User: What chemical problem does a nanobody face at this site on leucyl/phenylalanyl-tRNA--protein transferase from Paracoccaceae?

Expert: The surface is mostly helix and loop, with greasy side chains lying among charges and exposed backbone. A binder has to cover the nonpolar parts without stranding polar groups that water would otherwise satisfy. All structures and binding effects here are computed, not measured.

User: These are the sequences, each numbered sequentially rather than by an antibody scheme.

Target: APLARLYAQLHRAGHAHAVDVRYDGAFAGGIFGVTLGAAFFGESMMSARTNGSKMALLWISSHLARCGFTLFDTQFLTPHLQRMGGLEIPRADYRLMLADALSRRADLSSHPLPTAGQLWQEITQTS

Starting nanobody: QVQLVETGGGSVQAGDSLTLSCAASERIRGIVFIGWYRQVPGKEREPVAALNVIMGSTNYADSVEGRFTISRDNAKNTMYLRMSSLKPEDTAVYYCAAEAVTRDGEFYDYWGQGTQVTVSS

This is the structural model for those sequences.
Amino acid sequence: APLARLYAQLHRAGHAHAVDVRYDGAFAGGIFGVTLGAAFFGESMMSARTNGSKMALLWISSHLARCGFTLFDTQFLTPHLQRMGGLEIPRADYRLMLADALSRRADLSSHPLPTAGQLWQEITQTS
Amino acid sequence: QVQLVETGGGSVQAGDSLTLSCAASERIRGIVFIGWYRQVPGKEREPVAALNVIMGSTNYADSVEGRFTISRDNAKNTMYLRMSSLKPEDTAVYYCAAEAVTRDGEFYDYWGQGTQVTVSS
């Protein structure tokens, strides 16, 4: 089982949020961004071990969905990570999605961050 | 070893549409990202479209935005690239790719063999 070897933590300061992923206690990677309404705007990612930032991206993606977020904007992330899951939509659709997200309320503290086991279960259910 | 296989390539005229399909030889568990890339001889392979399986969000290269659509079916065994309003500069070998994660957080990439798309004036 993907137990205590992988662990994630959520850090908050007002509307700013970061998810840090750890492997056997050591920092593996993270993603930082800000919330507004039901939108999350990813601003930066970092990776201390191979695939650390990818794990952080998966974790925040799952958490956003669980907390009722409707828009994950990754325009400022690296092109590689944008290819892996960034949002790139026609301009008209983006504005509609943004307007909808800003009209809603969502909070990353409304649910605990999923455990590694919960994340794995979710991933294998969508595969 | 599991292989991805592209189909649907061919020769068409500018303005036409084509849909590329990509299927895996065996079920791949843990797919989290799906993508299409293309390569023109003498140039590096470049990304065209990507799908984040967890959020359902997509990303496109500027050169194809509004014309191409990445998708997959409900059974999750096949992914597609619908290409419309094709231009001669879209001529390339198109590759599908998938990225999967294991229970231990390890990522594996799967690539197809490529399919030729040729767009004539």

Binder V53 in CDR2 grazes target T126, and binder D104 in CDR3 grazes target L6. What do V53I and D104S do together?

Expert: Computed binding stays about level, so the start remains the best design so far. The longer I53 rests against target T126, while S104 only brushes target P2, L6 and Y23. The extra packing seems too peripheral to matter.

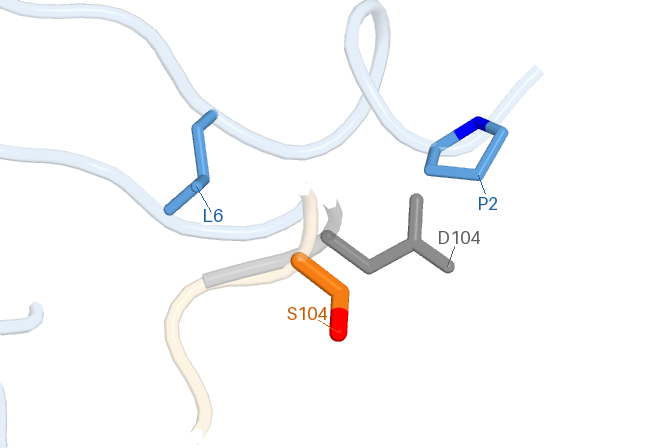
D104S near target P2 and L6, with the old side chain gray, the new one orange and target residues blue. Here and below, any dashes link polar atoms that lie close in one sampled model; the discussion ignores those that don't recur across predictions.

User: Binder S57 in CDR2 has no lasting contact with the target. What about S57V?

Expert: The prediction is essentially unchanged. Valine finds no steady partner either, so its added nonpolar surface probably goes unused.

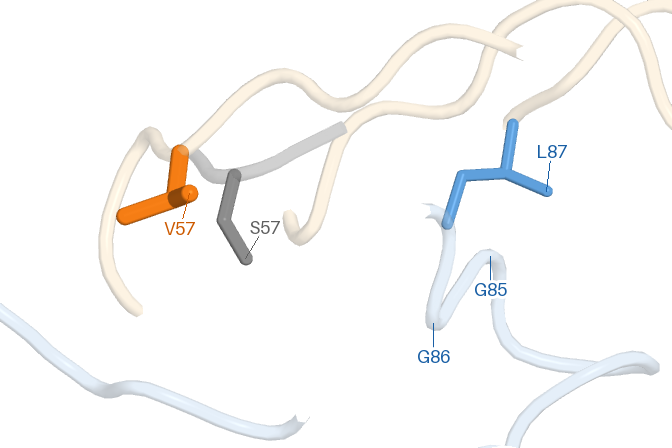
S57V with target G85, G86 and L87.

User: Binder F33 in CDR1 lies against target L57 and L58, and binder F107 in CDR3 against target N51, K54, M55 and L58. How do F33A and F107H fare?

Expert: The pair is predicted to impair binding. A33 loses both leucines and merely skims target M84, while H107 keeps its other neighbours but loses L58. Binder E65 also comes near the like charge of target D93. Reduced nonpolar cover is a plausible cause, though the two changes cannot be separated.

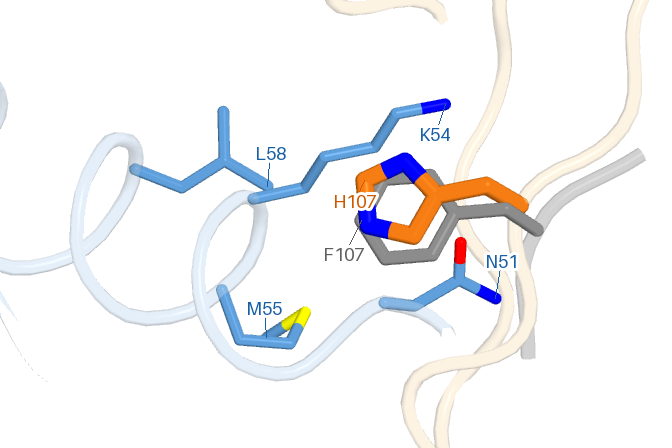
F107H with target N51, K54, M55 and L58.

User: What if binder D104, with its faint contact to target L6, is lengthened by D104E?

Expert: The variant comes out about even. E104 reaches target P2, but its charge gains no salt bridge, which may explain the indifference.

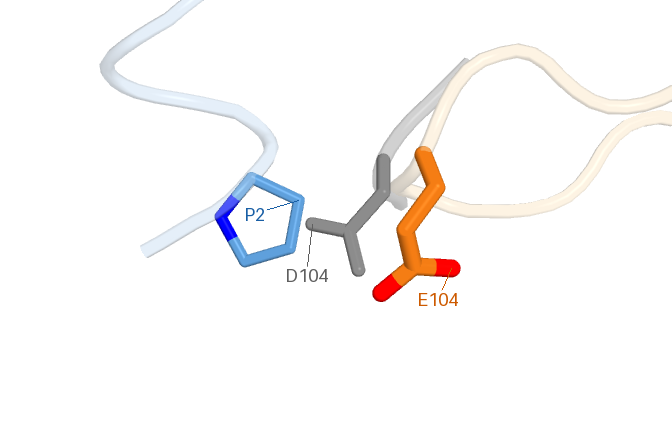
D104E beside target P2.

User: Binder G56 in CDR2 makes no steady target contact. What does G56R do?

Expert: Predicted binding hardly moves. The arginine just grazes target T126 and probably stays largely in water. Elsewhere, binder N74 gains a hydrogen bond to the T126 backbone, and binder F33 loses target L57.

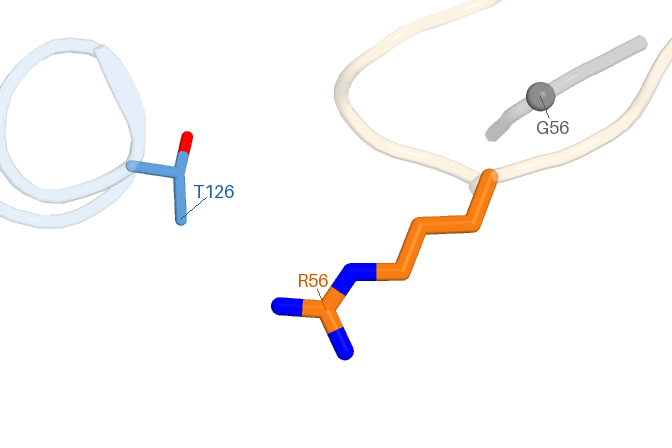
G56R beside target T126.

User: Binder A50 in CDR2 lightly touches target M84. And with A50G?

Expert: The modelled interface is neither better nor worse. G50 only brushes target L87, and the lost methyl group apparently contributes little.

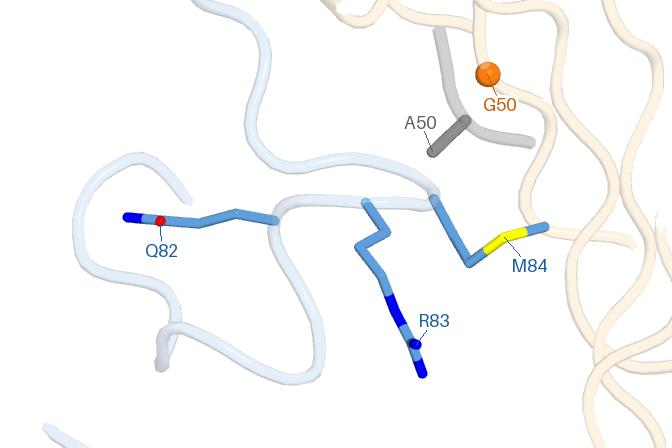
A50G with target Q82, R83 and M84.

User: In CDR3, binder E99 forms a salt bridge with target K54, while binder D104 skims target L6. What follows from E99P with D104G?

Expert: Computed binding goes down sharply, and no reliable bound arrangement emerges. Proline cannot make the salt bridge and restricts the backbone, while glycine loosens it. Losing the charge pair or distorting the loop could be responsible, but neither change is tested alone.

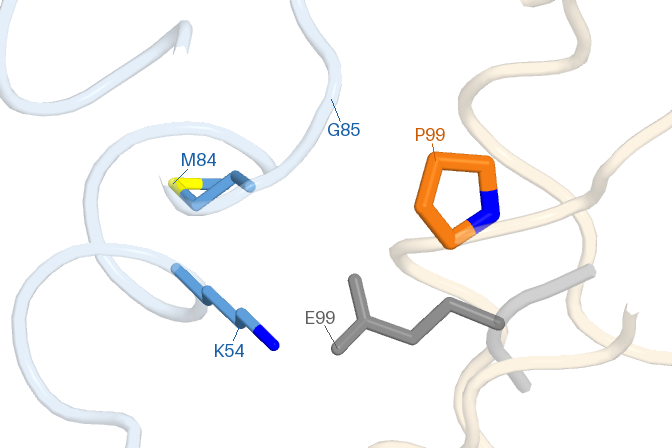
E99P with target K54, M84 and G85.

User: Binder G30 in CDR1 sits lightly against target I123 and S127, and binder F107 covers the patch around target M55. How about G30I with F107Y?

Expert: This variant is predicted to bind far worse, with a placement too uncertain to read contacts from. Isoleucine might crowd a turn that needs glycine, or the tyrosine hydroxyl might fit the patch poorly.

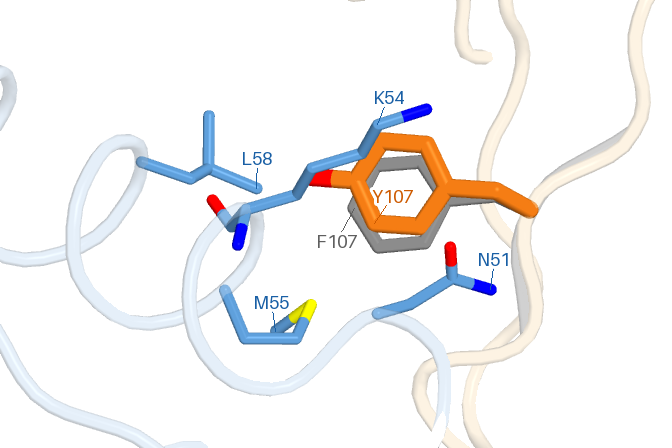
F107Y with target N51, K54, M55 and L58.

User: Binder V101 in CDR3 rests on target I123. What if V101Y is combined with F107D, replacing the ring beside target M55 and L58?

Expert: The pair comes out far behind in the prediction, without a trustworthy docked structure. Aspartate would put a charge against nonpolar side chains, and tyrosine may be too large for the valine's space. Either could be the cause.

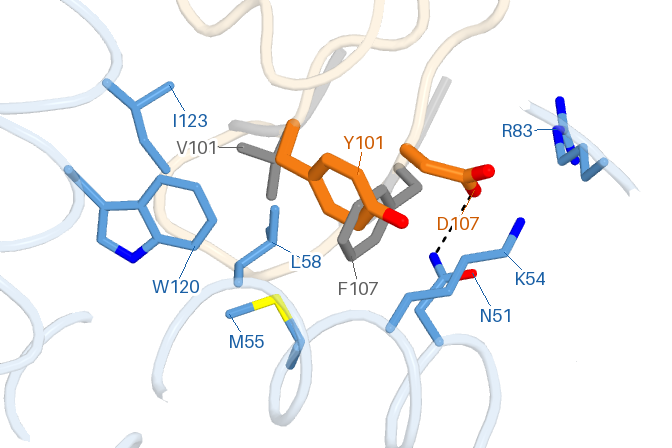
F107D and V101Y with target N51, K54, M55, L58, R83, W120 and I123.

User: What does F107S do alone, given that ring's contacts with target N51, K54, M55 and L58?

Expert: The modelled interface deteriorates. Serine touches and hydrogen-bonds to target K54 but gives up the other neighbours. This change isolates the position and suggests that a hydrogen bond cannot repay the loss of broad nonpolar packing. The starting nanobody is still the best design so far.

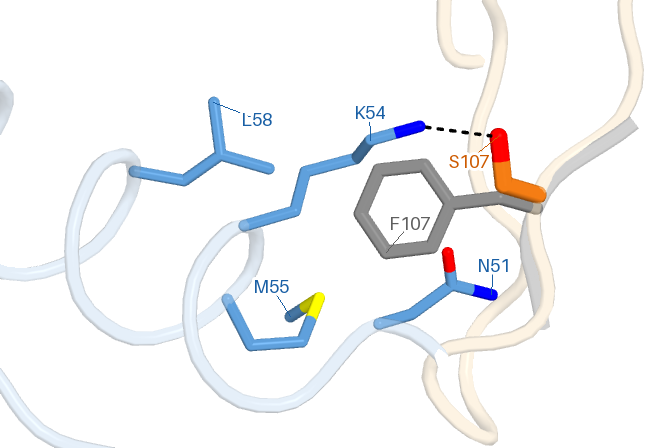
F107S with target N51, K54, M55 and L58.

User: Binder I54 in CDR2 nestles against target S61, S62 and I123. What about I54T?

Expert: It makes little difference to predicted binding. T54 keeps both serines and trades target I123 for L58, while binder F33 shifts from the leucines to target R83. Threonine is branched like isoleucine and may suit this partly polar spot about as well.

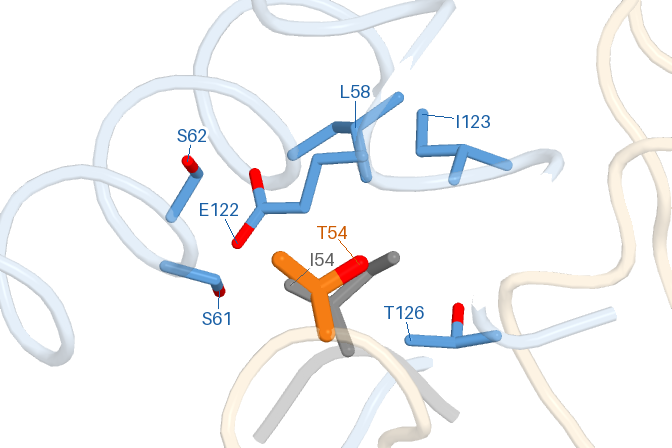
I54T with target L58, S61, S62, E122, I123 and T126.

User: What if A50D puts a charge where binder A50 grazes target M84?

Expert: Computed binding holds steady. D50 only skims target G85. As with glycine, the position seems too loosely engaged to count for much.

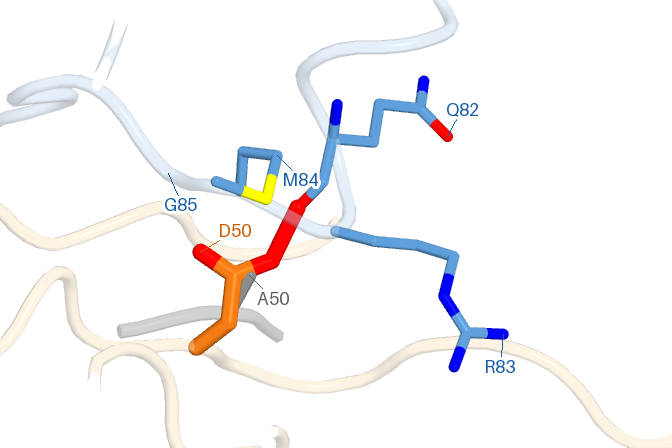
A50D with target Q82, R83, M84 and G85.

User: Binder R29 in CDR1 brushes target T124, and binder R103 in CDR3 leans on target W120. What do R29W and R103E do?

Expert: Together they are predicted to improve binding, and both carry forward into the best design so far. W29 only grazes target T124 and S127. E103 keeps W120, adds target A1 and P2, and makes a backbone-to-backbone hydrogen bond with target L3. That added contact may help, as may shedding positive charge, but neither change can take the credit alone.

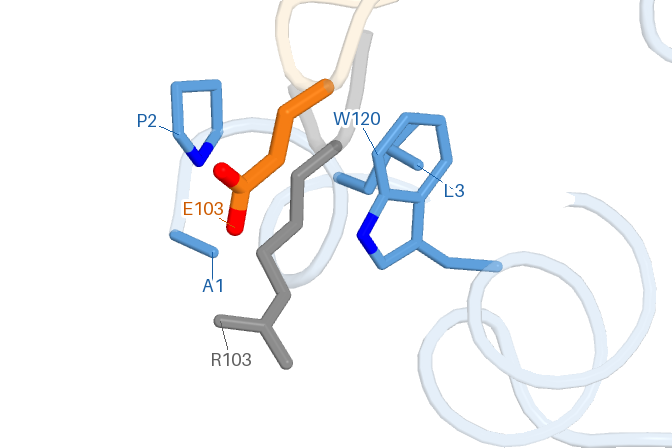
R103E with target A1, P2, L3 and W120.

User: In that design, binder M55 in CDR2 touches target L64 and F72. How does M55F fare?

Expert: Computed binding goes up, making this the best design so far. F55 retains those contacts and adds target S61, A65, F69, T70 and L71. The broad, rigid ring probably fills this largely hydrophobic pocket between helix and strand more completely than methionine does.

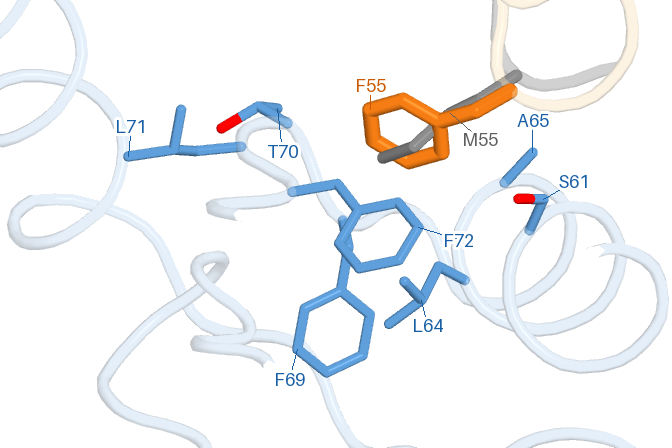
M55F with target S61, L64, A65, F69, T70, L71 and F72.

User: With binder F55 spanning that pocket from target S61 to F72, what does F55L do?

Expert: It comes out behind in the prediction, so F55 stays. Leucine reaches only target A65 and F72. Since methionine and leucine are both greasy, the ring's advantage likely lies in size and shape.

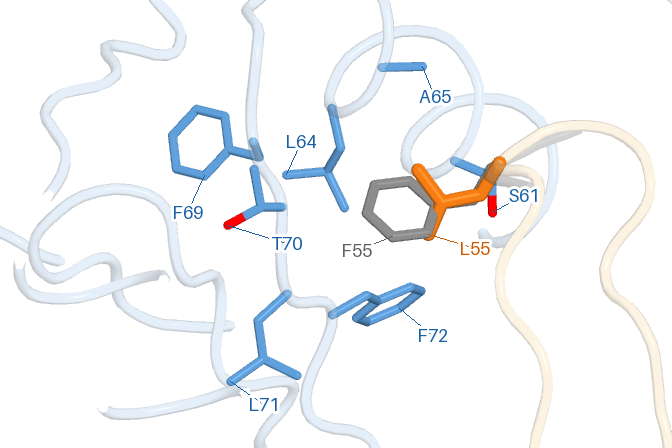
F55L with target S61, L64, A65, F69, T70, L71 and F72.

User: Binder T102 in CDR3 is in faint contact with target L3 and W120. And T102S?

Expert: The prediction shows no real change, and T102 is kept. Serine makes the same glancing contacts, so the methyl group appears dispensable.

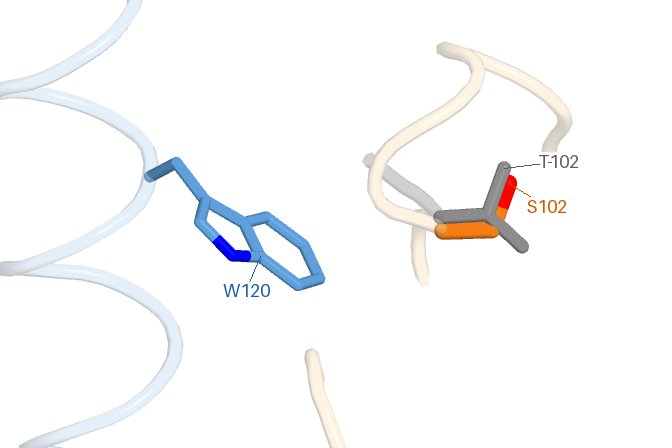
T102S beside target W120.

User: Binder N59 in CDR2 hydrogen-bonds to the backbone of target G85 and rests on target L87. What about N59V?

Expert: The variant is predicted to bind better and becomes the best design so far. Valine gives up the hydrogen bond but sits against target M84, L87, E88 and I89. Binder Y60 gains a backbone-to-backbone hydrogen bond with target E88. Binder E65 now bonds to the backbone of target R91 and no longer sits near target D93. Valine probably suits this greasy stretch, and its preference for extended backbone may help the chains pair.

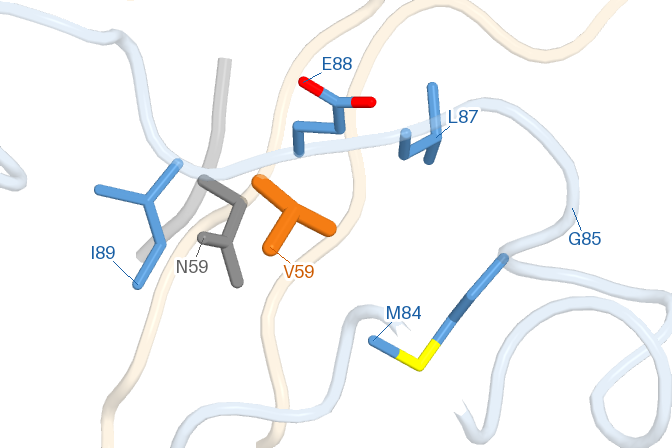
N59V with target M84, G85, L87, E88 and I89.

User: Which design is best overall?

Expert: The one carrying R29W, M55F, N59V and R103E. It is predicted to bind far better than the start, with a confidently modelled interface.

Its sequence is: QVQLVETGGGSVQAGDSLTLSCAASERIWGIVFIGWYRQVPGKEREPVAALNVIFGSTVYADSVEGRFTISRDNAKNTMYLRMSSLKPEDTAVYYCAAEAVTEDGEFYDYWGQGTQVTVSS

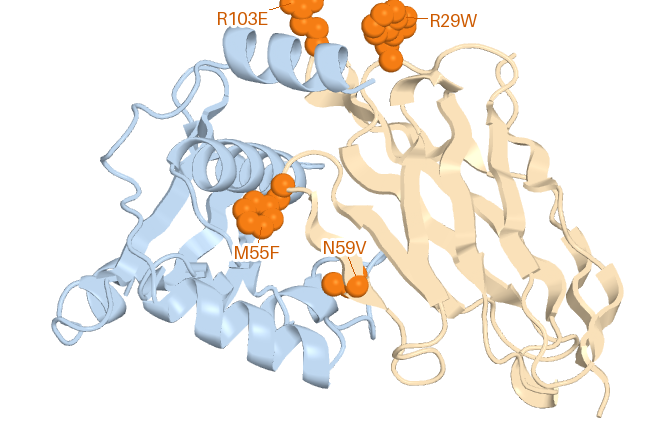
The final complex, with the target pale blue, the binder pale orange and side chains that differ from the start as orange spheres.

User: What does this target want from a binder?

Expert: The predictions favor well-fitted nonpolar side chains at three binder positions: phenylalanine at 55 in the pocket lined by target L64, F69 and F72, valine at 59 against target M84, L87 and I89, and phenylalanine at 107 over target M55 and L58. Binder W29 and E103 are favored as a pair.

Polar contacts surround this packing in the final model. Binder E99, E65 and D109 form salt bridges with target K54, R91 and R83 respectively, and CDR1 hydrogen-bonds to target S127, though their individual worth is untested. Binder positions 50, 53, 54, 56, 57, 102 and 104 tolerate at least some changes without predicted gain.

The predictions argue against leucine at binder position 55, against a small polar residue at 107, and against the pairs F33A with F107H, E99P with D104G, G30I with F107Y, and V101Y with F107D.